Editing a minibinder against a Streptomyces MORN repeat variant

A methionine, flanked in sequence by aspartates, offers a nonpolar foothold on one strand of the target, a MORN repeat variant from Streptomyces. Facing it is a minibinder of 65 residues. None of these binders has been made or tested; structures and binding effects alike are computed.

Target sequence: MASVPRIDIDDPDVDMDGAQRLLYRGRLFTGEVAEYQSGHLISLDEYTDGVPNGLSREWYQDGSPRSEGVARHGQSVGEWKEWYPNGVLRSRQFFDSTPASLRDEDTWDEDGVPLTTWRRDGGGAPL

Starting binder: MTPEEAFEEFFEKKPWAEDYLRENVGKGKTPKDIAKELYPHVESSDISFRQFAFLLRRKIRRILR

The two are predicted to dock like this:
Amino acid sequence: MASVPRIDIDDPDVDMDGAQRLLYRGRLFTGEVAEYQSGHLISLDEYTDGVPNGLSREWYQDGSPRSEGVARHGQSVGEWKEWYPNGVLRSRQFFDSTPASLRDEDTWDEDGVPLTTWRRDGGGAPL
Amino acid sequence: MTPEEAFEEFFEKKPWAEDYLRENVGKGKTPKDIAKELYPHVESSDISFRQFAFLLRRKIRRILR
Repeated sequence: MASVPRIDIDDPDVDMDGAQRLLYRGRLFTGEVAEYQSGHLISLDEYTDGVPNGLSREWYQDGSPRSEGVARHGQSVGEWKEWYPNGVLRSRQFFDSTPASLRDEDTWDEDGVPLTTWRRDGGGAPL
Repeated sequence: MTPEEAFEEFFEKKPWAEDYLRENVGKGKTPKDIAKELYPHVESSDISFRQFAFLLRRKIRRILR
């Protein structure tokens, strides 16, 4: 089991400062920040010194995955995925890390049929 | 102004946002989901999405009590 501390985002000792940094009992928090809805874990995010840094995951209340990706210094990087409750991939995004910005996005409907494709124009996207 | 002041100002200037919030709380949407719908309407640059969502979470808790 992971040995890092975990706190509940709804804990009254959790606060946020003017620089968007998460505090626990007045100190910048390093560890996992969980969110529960009706007793079910629906979000778990890794933080370093009060800033999202590491794995970011969401679930539907039934425990099926809803989204997954990685943050670095509070910004999305690399591949981010989102699923429908039935487990079909809903979207896939890819973020540059320098600067952090969306490069690619694909979306699908609940049956897995492609809906949209977006590519940041830097020299023409394949058709 | 502070993020808290910008948050309060938003709801003061846009009463429909309070209605939207109350219509959607407890109906399967998370605080983050609701924040995603409301934040595009925030005109102030003094509050980030993460700060807005955090304060919204606190507002939702008060409504649910």

Initially, binder helix 4 lies against that methionine, M16, and nearby target residues, while helix 3 pairs charges with target E58 and R66. Each candidate carries edits to the parent sequence, meaning the best binder so far.

Is the D33E candidate predicted to bind the target more strongly? No, it is predicted to bind far more weakly. In binder helix 3, D33 forms a salt bridge with target R66. Glutamate keeps the charge but adds a methylene, which may spoil the spacing. The candidate cannot be placed reliably on the target, so that explanation is tentative.

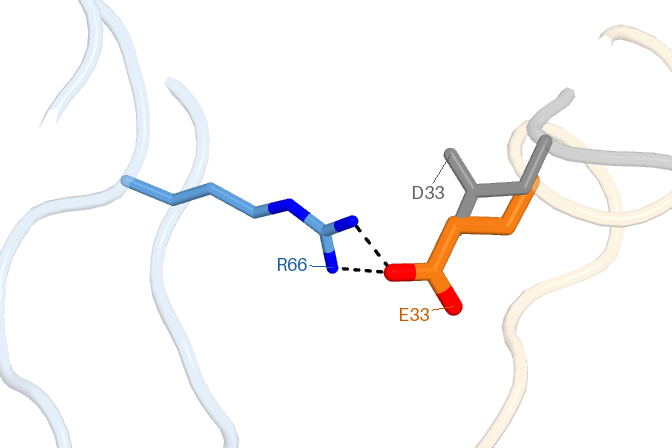
D33E beside target R66, with the old side chain gray, the new one orange and the target blue. Each close-up shows one of several predicted models, with close polar atoms joined by dashes; the description keeps to bonds found in a majority of the models.

Compare T30S+R50F with the parent sequence: which is expected to bind more tightly? The parent sequence is. Binder loop residue T30 rests on target I42, which serine only grazes. In helix 4, phenylalanine touches target P52 and A71 but cannot supply arginine's hydrogen bond to target Q20. The binder also shifts, and either edit could be responsible.

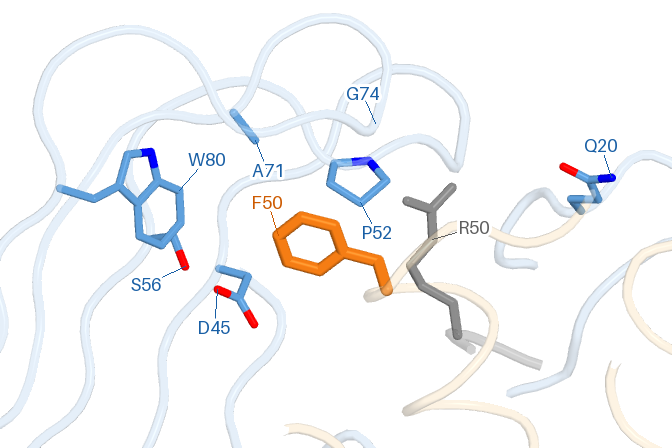
R50F among target Q20, P52, A71 and their neighbors.

Relative to the parent sequence, is K29A a tighter or a looser binder? Neither; predicted affinity is about the same. Lysine and alanine alike only brush target Q37 from this loop position, so there seems little to lose. The starting binder remains the parent sequence.

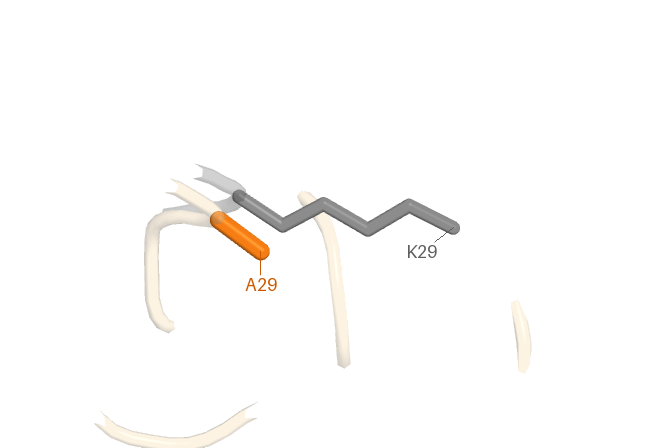
K29A, with no target residue near enough to draw.

Tighter or looser binding after Q51M? Tighter, by prediction. Glutamine in binder helix 4 touches target Q20 and hydrogen-bonds to the backbone of target G18. Methionine gives up that bond and lies against target M16 and Q20, and the added nonpolar contact plausibly outweighs the loss. Elsewhere, binder K36 gains a salt bridge to target E58, while binder R50 releases Q20. Q51M is carried forward.

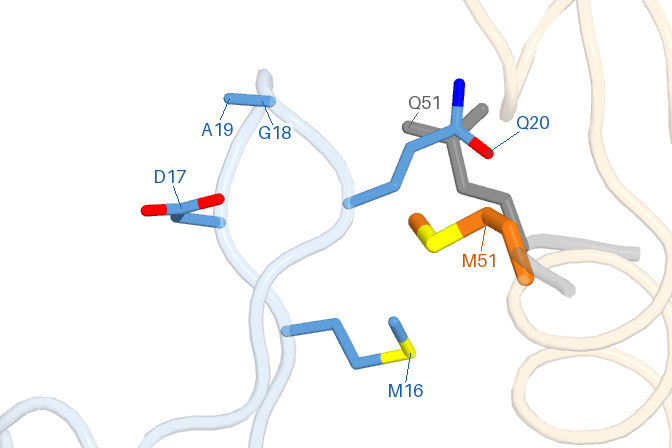
Q51M beside the target stretch from M16 to Q20.

Does R57Y strengthen predicted binding? No, it weakens it greatly. From helix 4, binder R57 touches target I9 and forms salt bridges with target D10 and E35. The tyrosine candidate has no dependable bound arrangement, possibly because a neutral ring cannot balance those carboxylates.

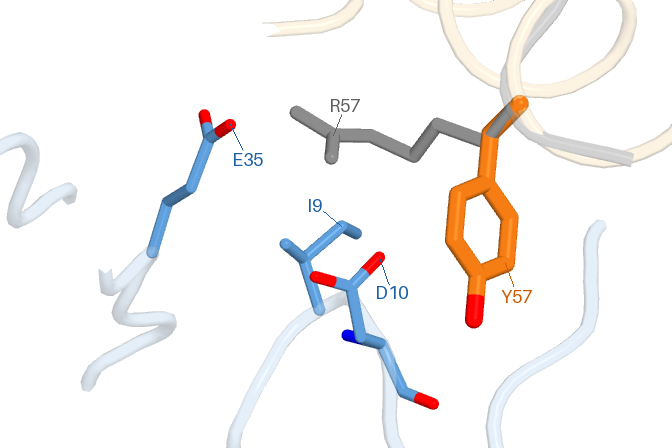
R57Y laid onto the parent's pose, with target I9, D10 and E35.

Which is modelled to bind more tightly, G26E+T30Y or the parent sequence? The candidate is, and both edits are kept. Position 26, in binder helix 2, makes no lasting target contact before or after. Binder T30 touches target Q37 and I42; tyrosine keeps these, extends to target Q61 and R66, and hydrogen-bonds to the target backbone at W59 and Q61. A long ring with a polar tip seems well suited here, although this pairing alone cannot assign the credit.

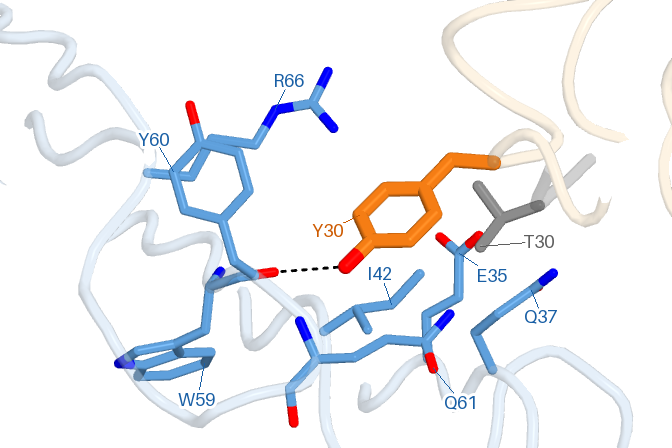
T30Y with target Q37, I42, W59, Q61 and R66.

Is F54R a tighter or a looser binder than the new parent sequence? Far looser, as computed. In binder helix 4, F54 covers target I9, V14, D15 and M16. Despite the acids nearby, this patch is largely nonpolar, and burying a charge there is probably costly. No reliable complex emerges for the arginine candidate.

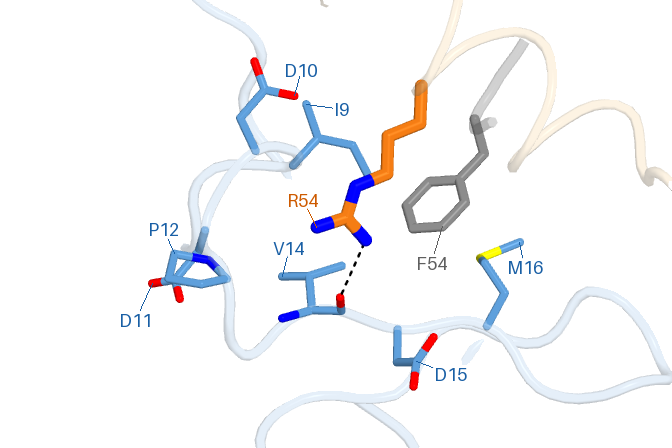
F54R near target I9, D10, V14, D15 and M16.

Is binding tighter or looser after P31I+M51R? It is predicted to be looser. At position 31 in binder helix 3, both proline and isoleucine hardly reach the target. Arginine at 51 keeps methionine's contact with target M16 and adds a hydrogen bond to the backbone of target D17. These contacts do not explain the decline, and neither edit can be singled out.

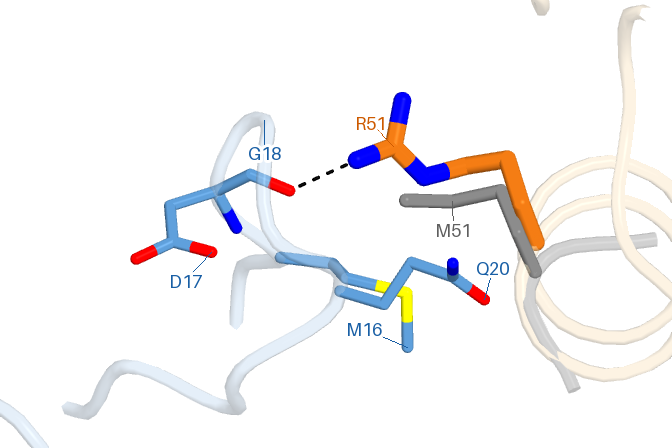
M51R with target M16, D17, G18 and Q20.

Is K29Q+R58L predicted to bind more strongly? No, weaker binding is expected. Binder position 29 still only skims target Q37. In helix 4, R58 forms a salt bridge with target D15 and a hydrogen bond to the backbone of target V14, whereas leucine holds no persistent contact. Since K29A changes little, R58L is the likelier cause, though it is not isolated.

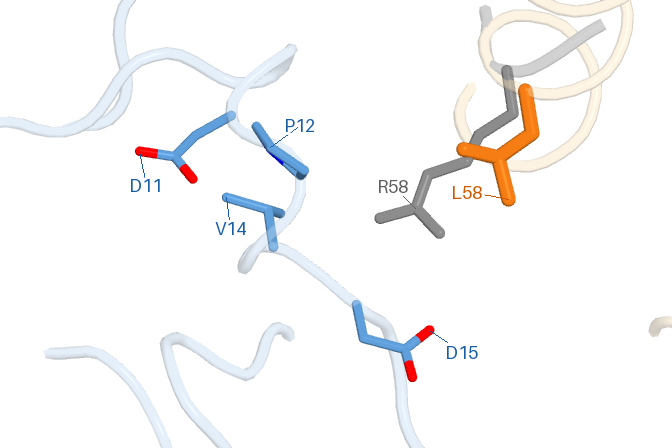
R58L near target D11, P12, V14 and D15.

Compare Y30F with the parent sequence: which binds more tightly? The parent sequence, by a wide predicted margin. Phenylalanine still sits against target Q37, I42 and Q61, but loses the contact with target R66 and the hydrogen bonds to the target backbone at W59 and Q61. Only a hydroxyl has been removed, which suggests that this polar tip anchors the binder loop.

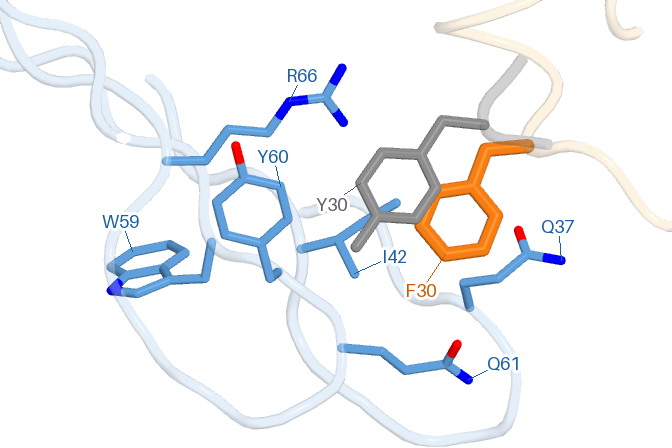
Y30F with target Q37, I42, W59, Q61 and R66.

Made in the current parent sequence, does D33E give a tighter or a looser binder? A looser one, by prediction. This time glutamate visibly retains aspartate's salt bridge to target R66, while the backbone of binder G28 loses its hydrogen bond to target Q37. Accommodating the longer side chain may nudge the neighboring loop out of place.

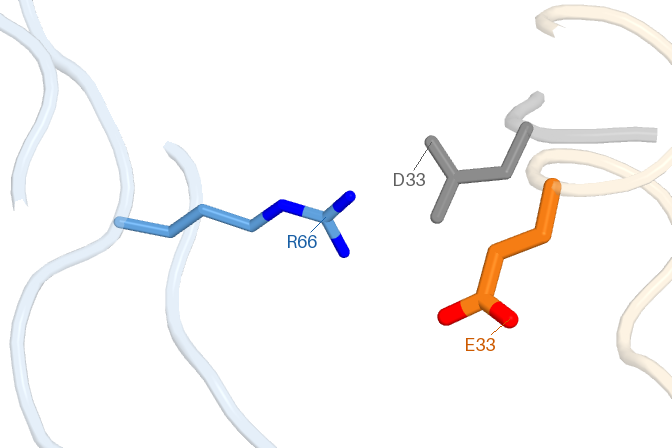
D33E next to target R66.

Tighter or looser binding after F54V? Much looser, in the model. Valine is nonpolar, but it is short and branched, and probably cannot span the target surface from I9 to M16 as the ring does. As with arginine here, the binder finds no convincing placement. Hydrophobicity without enough size appears insufficient.

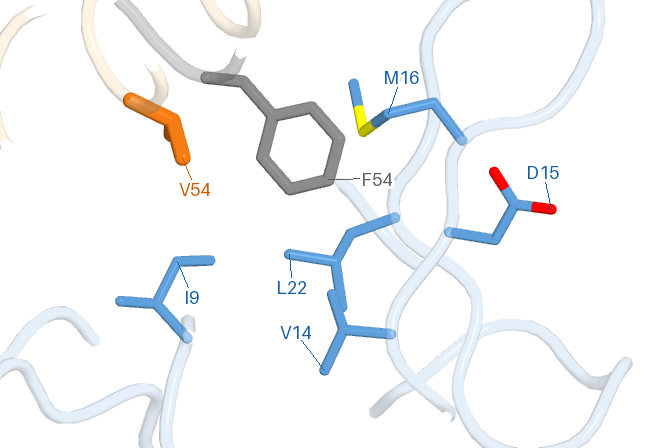
F54V with target I9, V14, D15, M16 and L22.

Is S48G expected to bind the target more strongly? Yes, predicted binding improves, and the edit joins the parent sequence. Serine in this binder loop hydrogen-bonds to target Q20, which glycine scarcely meets. However, binder R50 now settles against target M16 and Q20 and bonds to Q20 through its own backbone. A smaller, more flexible residue may let the adjoining part of helix 4 sit closer.

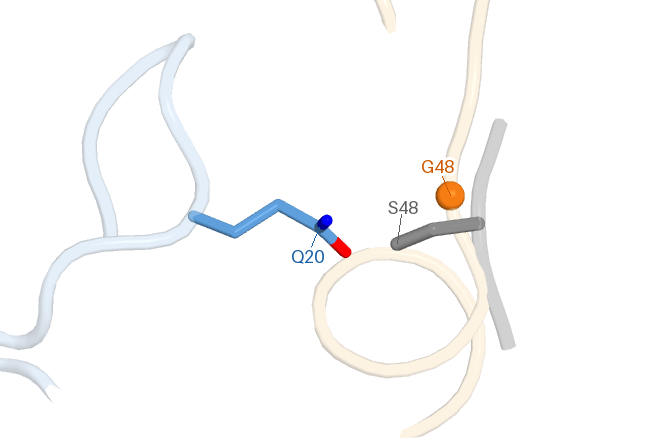
S48G beside target Q20.

Between Y30T and the parent sequence, which binds more tightly? The parent sequence is predicted to, by far. Restoring threonine removes tyrosine's packing and its bonds to the target backbone, leaving only glancing contact with target E35, Q37 and I42. The binder shifts, and its R50 loses contact with target M16 and hydrogen bonds to target Q20. Because binder E26 remains, this reversal isolates the importance of the tyrosine.

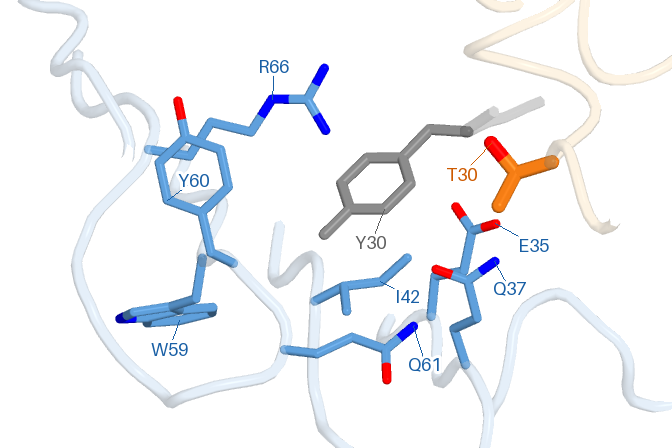
Y30T with target E35, Q37, I42, W59 and Q61.

Relative to the parent sequence, is R50T tighter or looser? Its computed binding is far looser. Threonine still touches target M16 and Q20, but lacks arginine's reach to target P52 and the hydrogen bonds with Q20. Length and polarity together seem useful here, a reading consistent with the earlier candidate containing R50F.

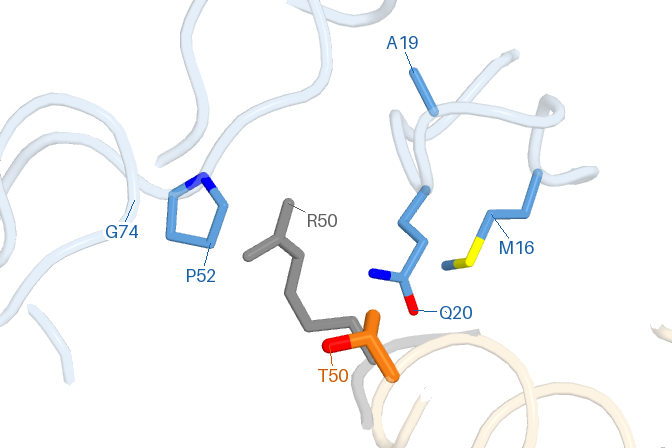
R50T among target M16, A19, Q20, P52 and G74.

Tighter or looser after R61V? Neither, really; predicted binding is comparable, and the edit is not kept. In binder helix 4, R61 leans on target D10 without the salt bridge it has in the starting design. Valine nearly loses that contact, while binder F54 picks up target L22. The arginine appears dispensable in this setting.

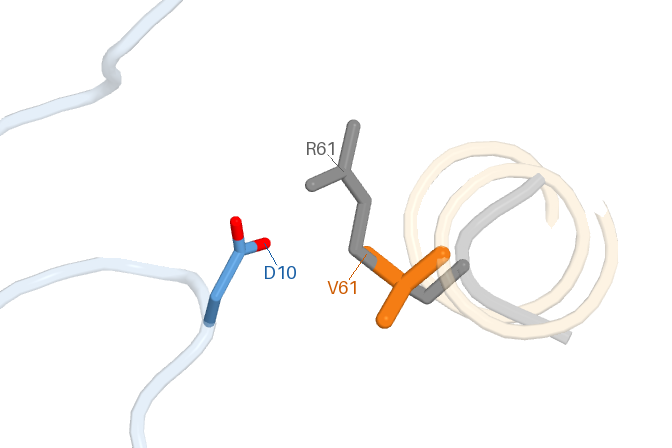
R61V beside target D10.

Is Y30F+R57E predicted to bind more strongly? No, it is modelled as far weaker. Phenylalanine preserves the ring's packing but again loses the hydrogen bonds to the target backbone. Glutamate at binder position 57 replaces salt bridges to target D10 and E35 with a negative charge close to both. Repulsion is likely, but Y30F is already very damaging alone, so the share due to R57E is unknown.

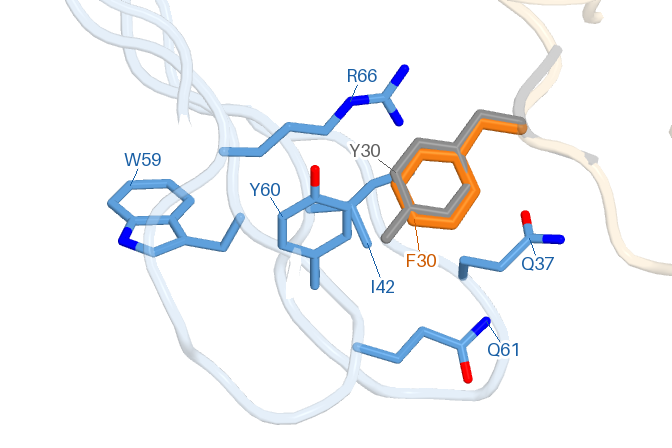
Y30F among target Q37, I42, W59, Y60, Q61 and R66.

The best design overall carries G26E+T30Y+S48G+Q51M. It has a confidently modelled interface and is predicted to bind far better than the starting binder.

Final binder: MTPEEAFEEFFEKKPWAEDYLRENVEKGKYPKDIAKELYPHVESSDIGFRMFAFLLRRKIRRILR

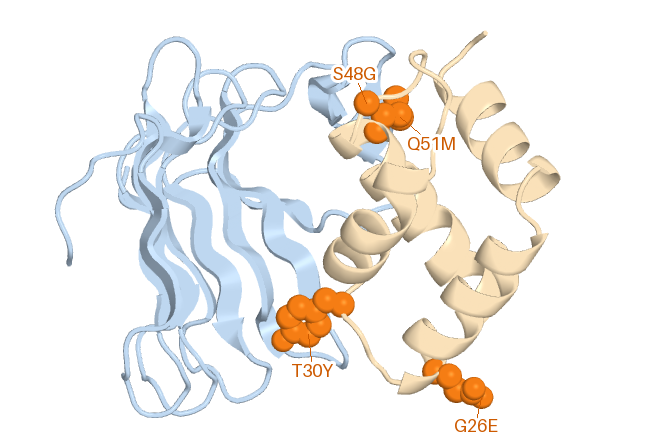
The final complex, with the target pale blue, the binder pale orange and side chains that differ from the start as orange spheres.

For this target, the predictions favor distinct aromatic anchors. Binder position 30 calls for tyrosine, with its ring on target Q37 and I42 and its hydroxyl reaching the target backbone at W59 and Q61. Position 54 suits phenylalanine over target I9, V14 and M16, supported by methionine at 51. Glycine at 48 and arginine at 50 appear to help seat helix 4 around target Q20.

Around these anchors, the predictions favor complementary charges: binder R57 facing target D10 and E35, a short aspartate at 33 facing target R66, and probably arginine at 58 near target V14 and D15. Binder K32 also pairs with target E58, though no edit probes it, while positions 29 and 61 tolerate the smaller residues tried. The changes to avoid, on this computed evidence, are removing the hydroxyl at 30, shrinking or charging 54, shortening 50, lengthening 33 and giving up the positive charge at 57.